A binder for this site on the lysophospholipase L1-like esterase from Aestuariispira faces a mixed surface. Helices, strands and loops place charged side chains and backbone polar groups beside nonpolar ones. Covering nonpolar atoms is generally favorable, but polar groups that lose their water need new partners.

The target sequence is: MAVTHICFLGASTTEGQGDETGLGWPGRLMDLTYPATEGGRPAAYNLGVRGQTTRMQAKRWEAECLERLPDYGKCALVASFGLNDVARVDGGPPRVPMRRTLETVRAVMEKAGSLGEVLWLGPAPVDESVMPIVSEAGYEFLFTHEAIGELNQNYIRLAAELDIPYLDLFTPLLGDAGYLAALKANDGLHPTGDGYQIVAERVAVWDAWRCLTG

The starting binder is a 126-residue nanobody: QVQLVESGGGLVQAGGSLRLSCAVSGRTSSSAVVGWFRQAPGKEREFVATIRMLFGGKLYADSVKGRFTISRDTAKNMVFLQMNSLKIEDTALYYCAVKVESRRAYLDREDVYDYWGQGTQVTVSS

Here is the predicted structure of the unmutated complex.
Amino acid sequence: MAVTHICFLGASTTEGQGDETGLGWPGRLMDLTYPATEGGRPAAYNLGVRGQTTRMQAKRWEAECLERLPDYGKCALVASFGLNDVARVDGGPPRVPMRRTLETVRAVMEKAGSLGEVLWLGPAPVDESVMPIVSEAGYEFLFTHEAIGELNQNYIRLAAELDIPYLDLFTPLLGDAGYLAALKANDGLHPTGDGYQIVAERVAVWDAWRCLTG
Amino acid sequence: QVQLVESGGGLVQAGGSLRLSCAVSGRTSSSAVVGWFRQAPGKEREFVATIRMLFGGKLYADSVKGRFTISRDTAKNMVFLQMNSLKIEDTALYYCAVKVESRRAYLDREDVYDYWGQGTQVTVSS
């Protein structure tokens, strides 16, 4: 049975903030995987919500997924979250301490695994040269590669422990000139569409994605 | 159409170990889910552990976490339950069950599984 329904969980980078087409990497990924000429495209639900920490996502993900993932369909969840947790707001501590982030993500991912197949994308890097960024509400958000790298390493370990396929985006995108240029073309946190295309292309060739969709 | 055969049950002293096997025959998808349930005398059947065949994702009942390990051999279409540090309360008839497709479902619920084995007895003595 081919996959029929996919939920994409996350925050602003899942939602696609900064993508001039509105697709984000989830929409671009679906176009790459299911070109219009071939049919068989599953229902894809972008559940990204701008600005959310893992704790905020933990309160909504299950109800939202149950409404979208029918019990008759082959269902998958693709999660990419936690970047907002490591942000420091107005010079303060991280929005969510690392220990609390990992506890929340463990609970979410374990429960998600009981509902459907789960794939996990790590956080992308930022342009540190333009940090902090200022939100629409006027708050300063500071993201650092030290904090994002720590999150990525903890996620690698946790994903291995939970037997959930994990794609490390942080490490290769740090050295990707196209991705960095797409960050600089916007606000240093959210790339333009070129950056979301790069992410989608990396996911499209990932063995776990190909096994899920094949 | 699908049949499951459990094996590996027996009598073991508390603190000991057993390894259960489940052979799944018939047609399933690569996305099948295989679970273990158990039923003690006079009790309702309860969830033990489950494994997704595609990527090996696992779920355990709280009562067995850290003591039991579920694993799979996808080439032979077999699933195993390694039971360590066995307790008297682990005494039960152990059933293997398969959900033939990876449809959305809470995998700790017995009603989502399509086919069941006949069970293998595990008896833990003091």

Residues are numbered sequentially along each chain, not by an antibody scheme. All structures and effects on binding are computed rather than measured, and may be mistaken. Each trial modifies the best design so far and is compared with it.

Trial 1 makes Leu54Phe and Phe55Val in the binder's CDR2 loop. Leu54 rests against target Glu117, and Phe55 against target Leu119, Pro165, Ala208 and Cys211. The pair is expected to hurt badly. No reliable bound arrangement emerges. Valine may be too small for that nonpolar patch, though either mutation could be responsible.

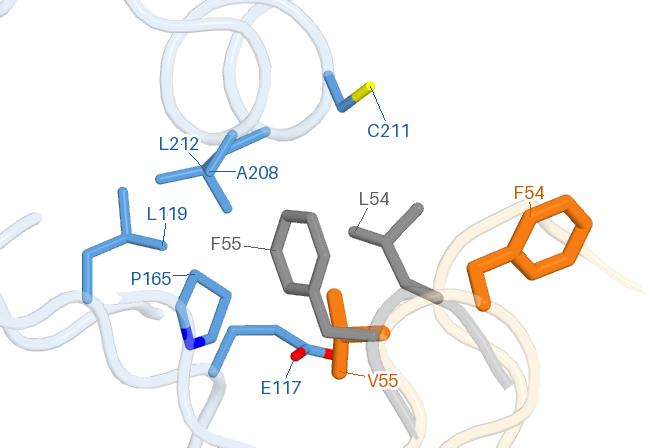
Leu54Phe and Phe55Val are overlaid on the earlier pose, with old side chains gray, new ones orange, and target residues including Glu117, Leu119 and Pro165 blue. Only one of the repeated predictions is pictured each time, with dashes for its possible hydrogen bonds; a bond that most other predictions lack is treated as absent in the text.

Trial 2 makes Leu107Phe in CDR3, where leucine touches target Ser114 and shares a backbone hydrogen bond with it. Predicted binding is essentially unchanged, so leucine stays. The ring only grazes Ser114, and contacts gained by binder Phe55 and Tyr106 may offset the loss.

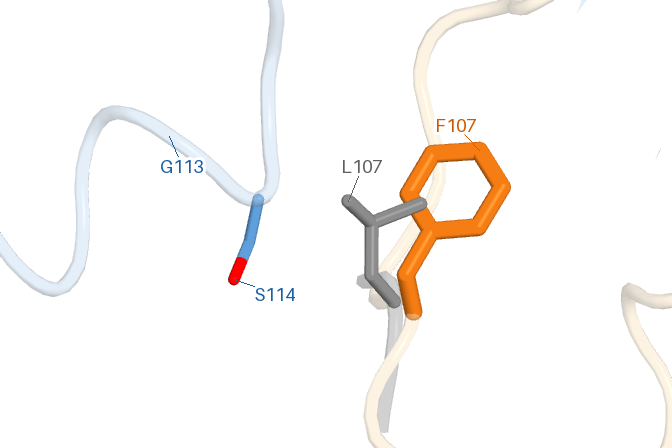
Leu107Phe is shown beside target Gly113 and Ser114.

In trial 3, Leu54Ser replaces the leucine lying against target Glu117. This is expected to hurt greatly. Serine hydrogen-bonds to Glu117, but that bond probably competes with water and cannot replace leucine's nonpolar bulk.

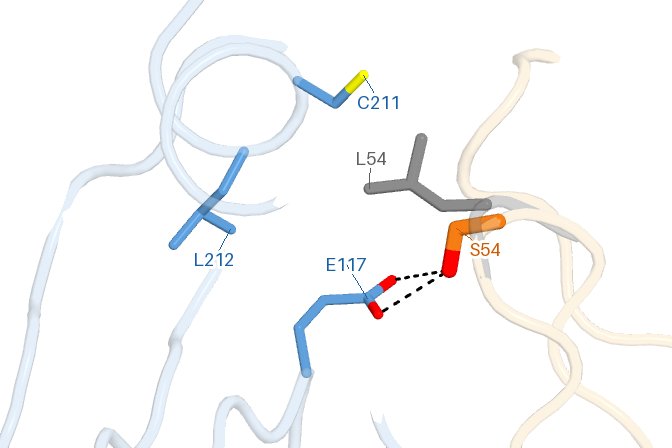
Leu54Ser is shown with target Glu117, Cys211 and Leu212.

Trial 4, Phe55Trp, enlarges the ring that meets target Leu119, Pro165, Ala208 and Cys211. The change is expected to hurt severely. The binder cannot be placed with confidence, suggesting that the patch does not accommodate the larger indole.

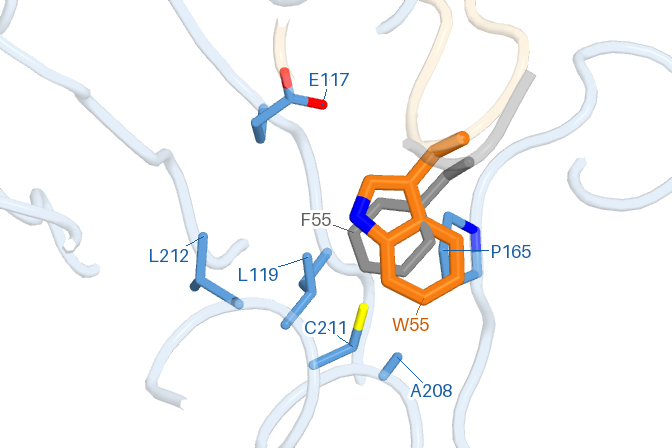
Phe55Trp appears with target Leu119, Pro165, Ala208 and Cys211.

Trial 5 combines Gly57Gln in CDR2 with Ala105Ser and Tyr106Phe in CDR3. Gly57 skims target Leu162 and Asp163, Ala105 shares a backbone hydrogen bond with target Leu115, and Tyr106 hydrogen-bonds to target Glu62 while touching Lys111 and Leu115. Together they are expected to hurt a great deal. Glutamine reaches target Met109, Val118 and Ile164, but Ser105 loses the backbone bond and Phe106 has no lasting contact. Removing tyrosine's hydroxyl may loosen CDR3, although its effect is not isolated.

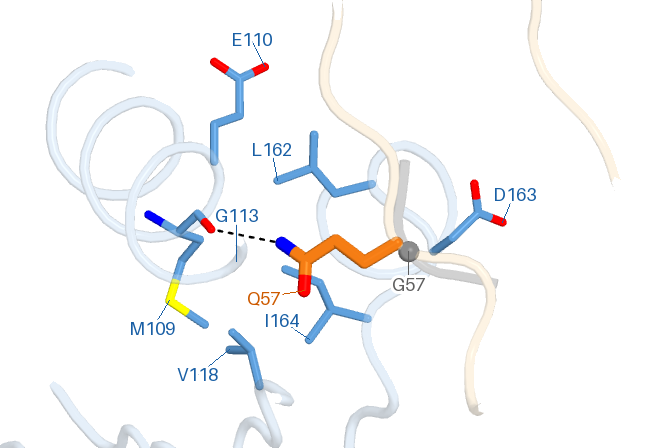
Gly57Gln is shown among target Met109, Val118 and Ile164.

Trial 6, Ala105Gly, removes a methyl group from the residue whose backbone bonds to target Leu115. It is expected to help and is carried forward. Glycine only brushes target Ser114 and Leu115, while binder Arg103 gains a backbone bond to target Gly73 and binder Arg104 trades its own from Gly73 to Pro70. Glycine's flexibility may let the loop settle more comfortably.

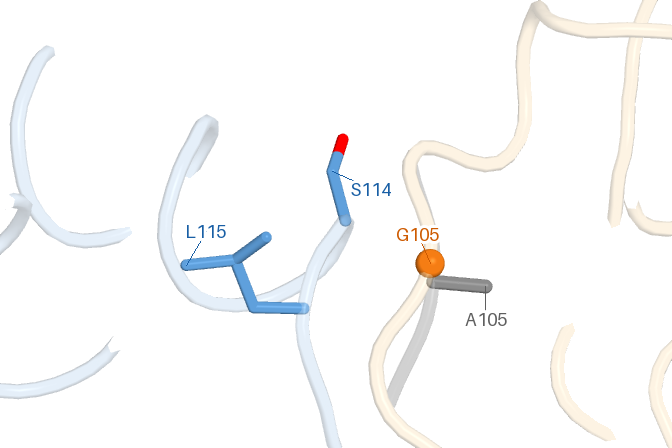
Ala105Gly is shown next to target Ser114 and Leu115.

Trial 7 pairs Arg52Gln with Leu107Glu. Arg52, in CDR2, forms a salt bridge with target Glu117, bonds to the Gly113 backbone and lies against Gly116; Leu107 touches target Ser114. These mutations are expected to hurt substantially, and no dependable pose results. Losing a positive charge and adding a negative one near acidic target residues is a plausible cause.

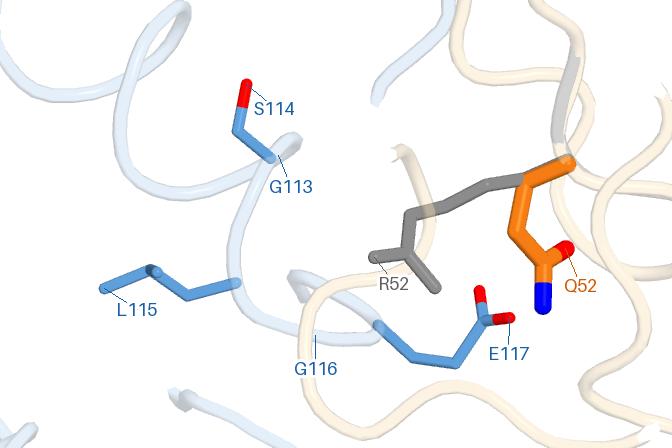
Arg52Gln is overlaid on the earlier pose near target Gly113, Gly116 and Glu117.

Trial 8 introduces Ser31Asp, Gly57Phe and Asp111Ser. Ser31, in CDR1, hydrogen-bonds to target Lys74, Gly57 hardly reaches target Leu162 and Asp163, and Asp111, in CDR3, has no stable partner. The combination is expected to help, and all three are kept. Asp31 forms a salt bridge with Lys74. Phe57 lies against target Glu110, Gly113 and Ile164 and pairs its backbone with that of Asp163. Both charge matching and added burial could contribute.

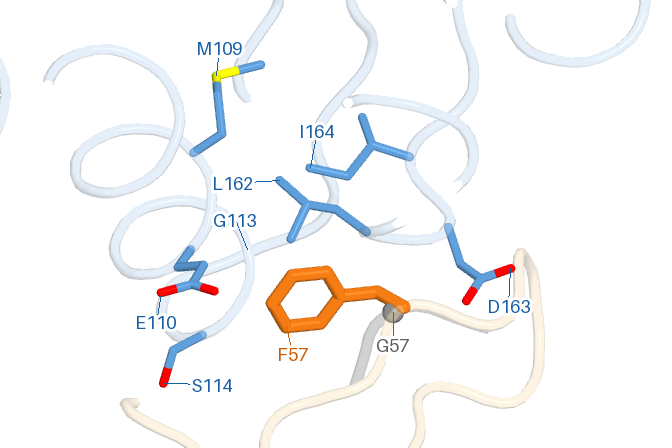
Gly57Phe appears with target Glu110, Gly113, Asp163 and Ile164.

Trial 9 makes Val33Ala in CDR1 and Lys58His in CDR2. Val33 has no persistent target contact, whereas Lys58 forms a salt bridge with target Asp163. Expected to help, this variant becomes the best design so far. Histidine hydrogen-bonds to Asp163 and the target's Glu161 backbone and rests against Leu162 and Asp163. That fit may outweigh the lost salt bridge, though Ala33 could act indirectly.

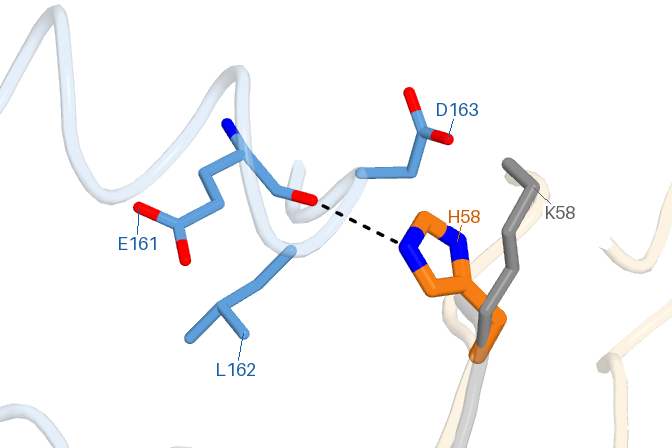
Lys58His is shown beside target Glu161, Leu162 and Asp163.

Trial 10 combines Ser30Asp, His58Lys and Ser102Gly. Ser30, in CDR1, grazes target Met1, His58 engages target Glu161 through Asp163, and Ser102, in CDR3, bonds to the target's Cys75 backbone through both backbone and side chain. The set is expected to hurt. Asp30 forms a salt bridge with target Lys74 as binder Asp31 loses its own. Lys58 regains its bridge but gives up Glu161 and Leu162, and Gly102 bonds to target Gly73 instead of Cys75. The new pairings seem not to repay those they displace.

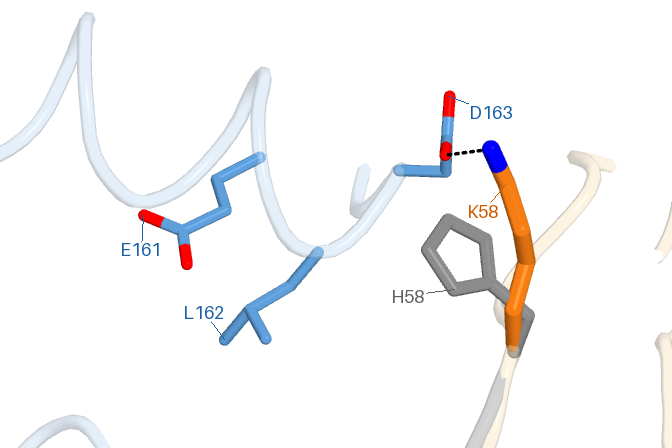
His58Lys is shown with target Glu161, Leu162 and Asp163.

In trial 11, Phe57Ala removes the ring touching target Glu110, Gly113 and Ile164, and Ser102Gly removes the hydroxyl bonded to target Cys75. The two are expected to hurt. Ala57 keeps only the backbone bond to target Asp163, and Gly102 lets go of Cys75. Either loss could explain the result.

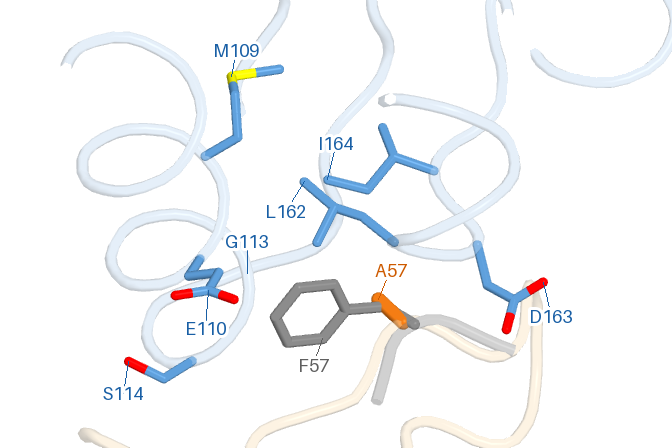
Phe57Ala appears among target Glu110, Gly113, Asp163 and Ile164.

Trial 12 makes Gly105Lys; in the best design so far, this glycine shares a backbone bond with target Leu115. Lysine is expected to hurt. It nevertheless forms a salt bridge with target Asp71, bonds to the Leu69 and Pro70 backbones and touches Leu115. These gains do not explain the outcome, which may reflect lost glycine flexibility or contacts lost elsewhere.

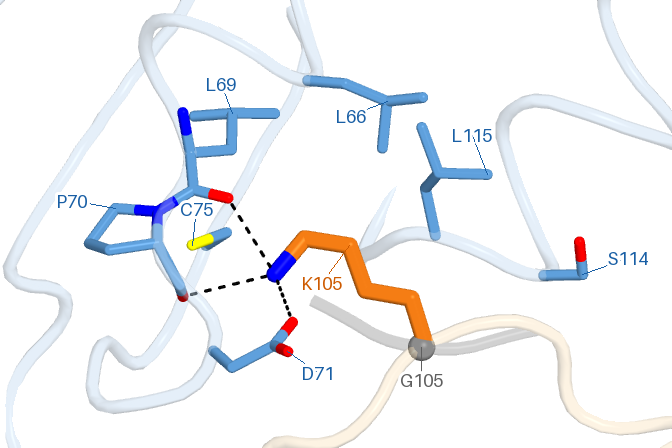
Gly105Lys is shown with target Leu69, Pro70, Asp71 and Leu115.

Trial 13, Leu107Tyr, changes a residue that both touches and hydrogen-bonds to target Ser114. The substitution is expected to hurt. Tyrosine scarcely meets Ser114, and binder Ser102 loses its backbone pairing with target Cys75. Since phenylalanine is roughly neutral in the starting design, the extra hydroxyl or the altered surroundings may matter more than the ring.

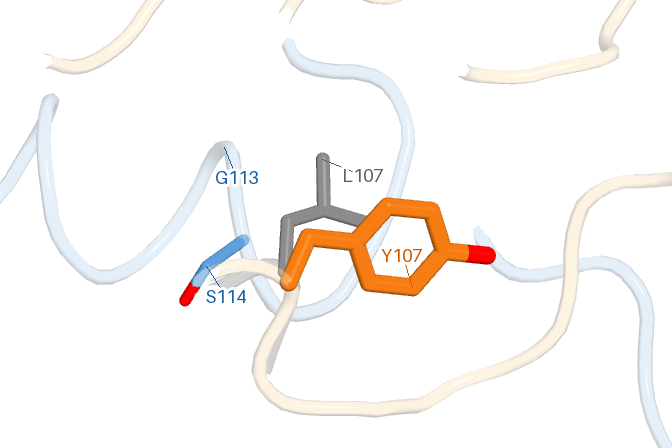
Leu107Tyr is shown beside target Gly113 and Ser114.

Trial 14 joins Phe57Trp, at the ring facing target Glu110, Gly113 and Ile164, with Ser102Gly, at the serine bonded to target Cys75. This pairing is expected to hurt. Tryptophan retains phenylalanine's contacts and adds a bond to the target's Met109 backbone, but the Cys75 bonds disappear, as does binder Asp31's salt bridge. Ser102Gly is the common suspect in trials 10, 11 and 14, though none tests it alone.

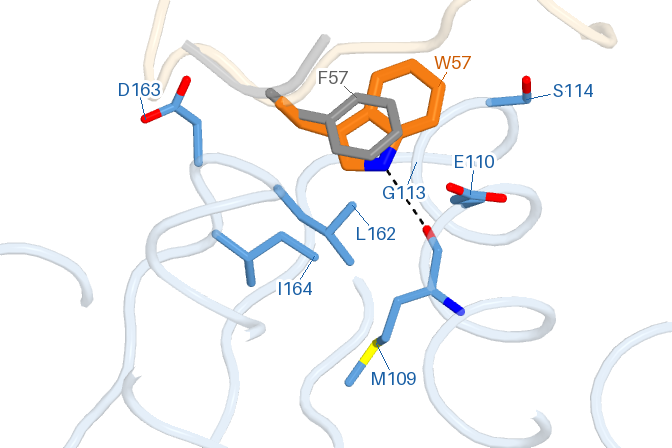
Phe57Trp appears with target Met109, Glu110, Gly113 and Ile164.

Trial 15 makes Arg52His and Phe57Ser. Arg52 bridges to target Glu117 and bonds to the Gly113 and Ser114 backbones, while Phe57 covers target Glu110, Gly113 and Ile164. The changes are expected to hurt sharply, leaving no trustworthy pose. Probably the shorter side chains cannot reach the same partners.

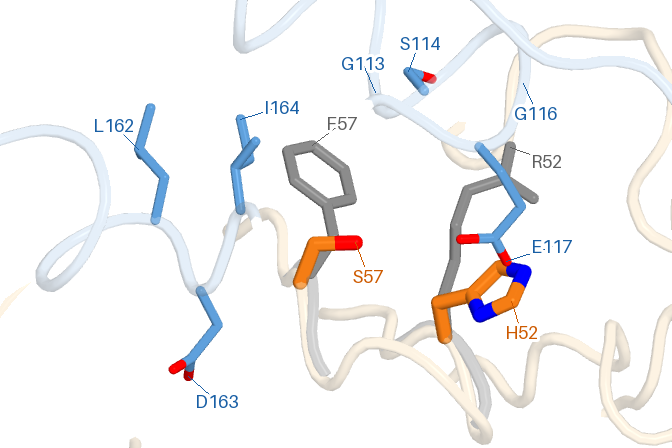
Arg52His and Phe57Ser are overlaid on the earlier pose near target Gly113, Glu117 and Ile164.

The best design overall comes from trial 9. It carries Ser31Asp, Val33Ala, Gly57Phe, Lys58His, Ala105Gly and Asp111Ser, and is predicted to bind far better than the start, with a confidently modelled interface.

Its sequence is: QVQLVESGGGLVQAGGSLRLSCAVSGRTSSDAAVGWFRQAPGKEREFVATIRMLFGFHLYADSVKGRFTISRDTAKNMVFLQMNSLKIEDTALYYCAVKVESRRGYLDRESVYDYWGQGTQVTVSS

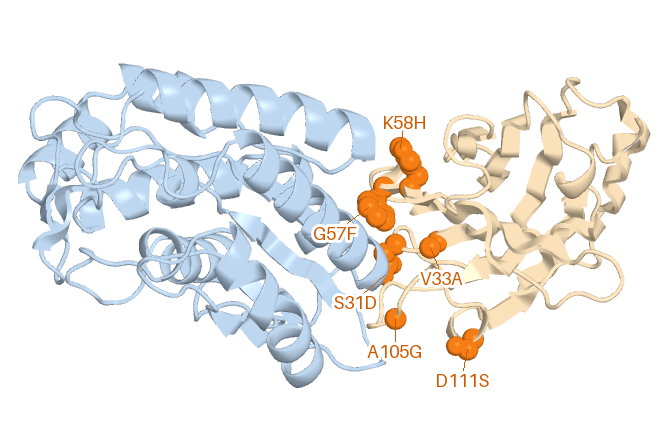
The final complex is shown with the target pale blue, the binder pale orange and side chains that differ from the start as orange spheres.

The predictions favor an interface carried by CDR2 and CDR3. In CDR2, they favor arginine at 52 for target Glu117 and nearby backbone, leucine at 54, and phenylalanine at 55 for the nonpolar patch around target Leu119 and Pro165. Phenylalanine at 57, histidine at 58 beside target Asp163, and aspartate at CDR1 position 31 facing target Lys74 also appear useful, though each arrives with other mutations.

In CDR3, the predictions favor glycine at 105, the only gain shown by a single mutation. Around it, the preferred binder keeps Ser102 bonded to target Cys75, Arg104 against target Leu66 and Leu69, Tyr106 bonded to target Glu62, and leucine at 107. The predictions argue against serine at 54, tryptophan at 55, lysine at 105 and tyrosine at 107, and more tentatively against shortening Arg52 or Phe57 or removing the hydroxyls at 102 and 106. An added hydrogen bond or salt bridge does not by itself improve predicted binding here, so weigh each against the packing and backbone pairing it displaces.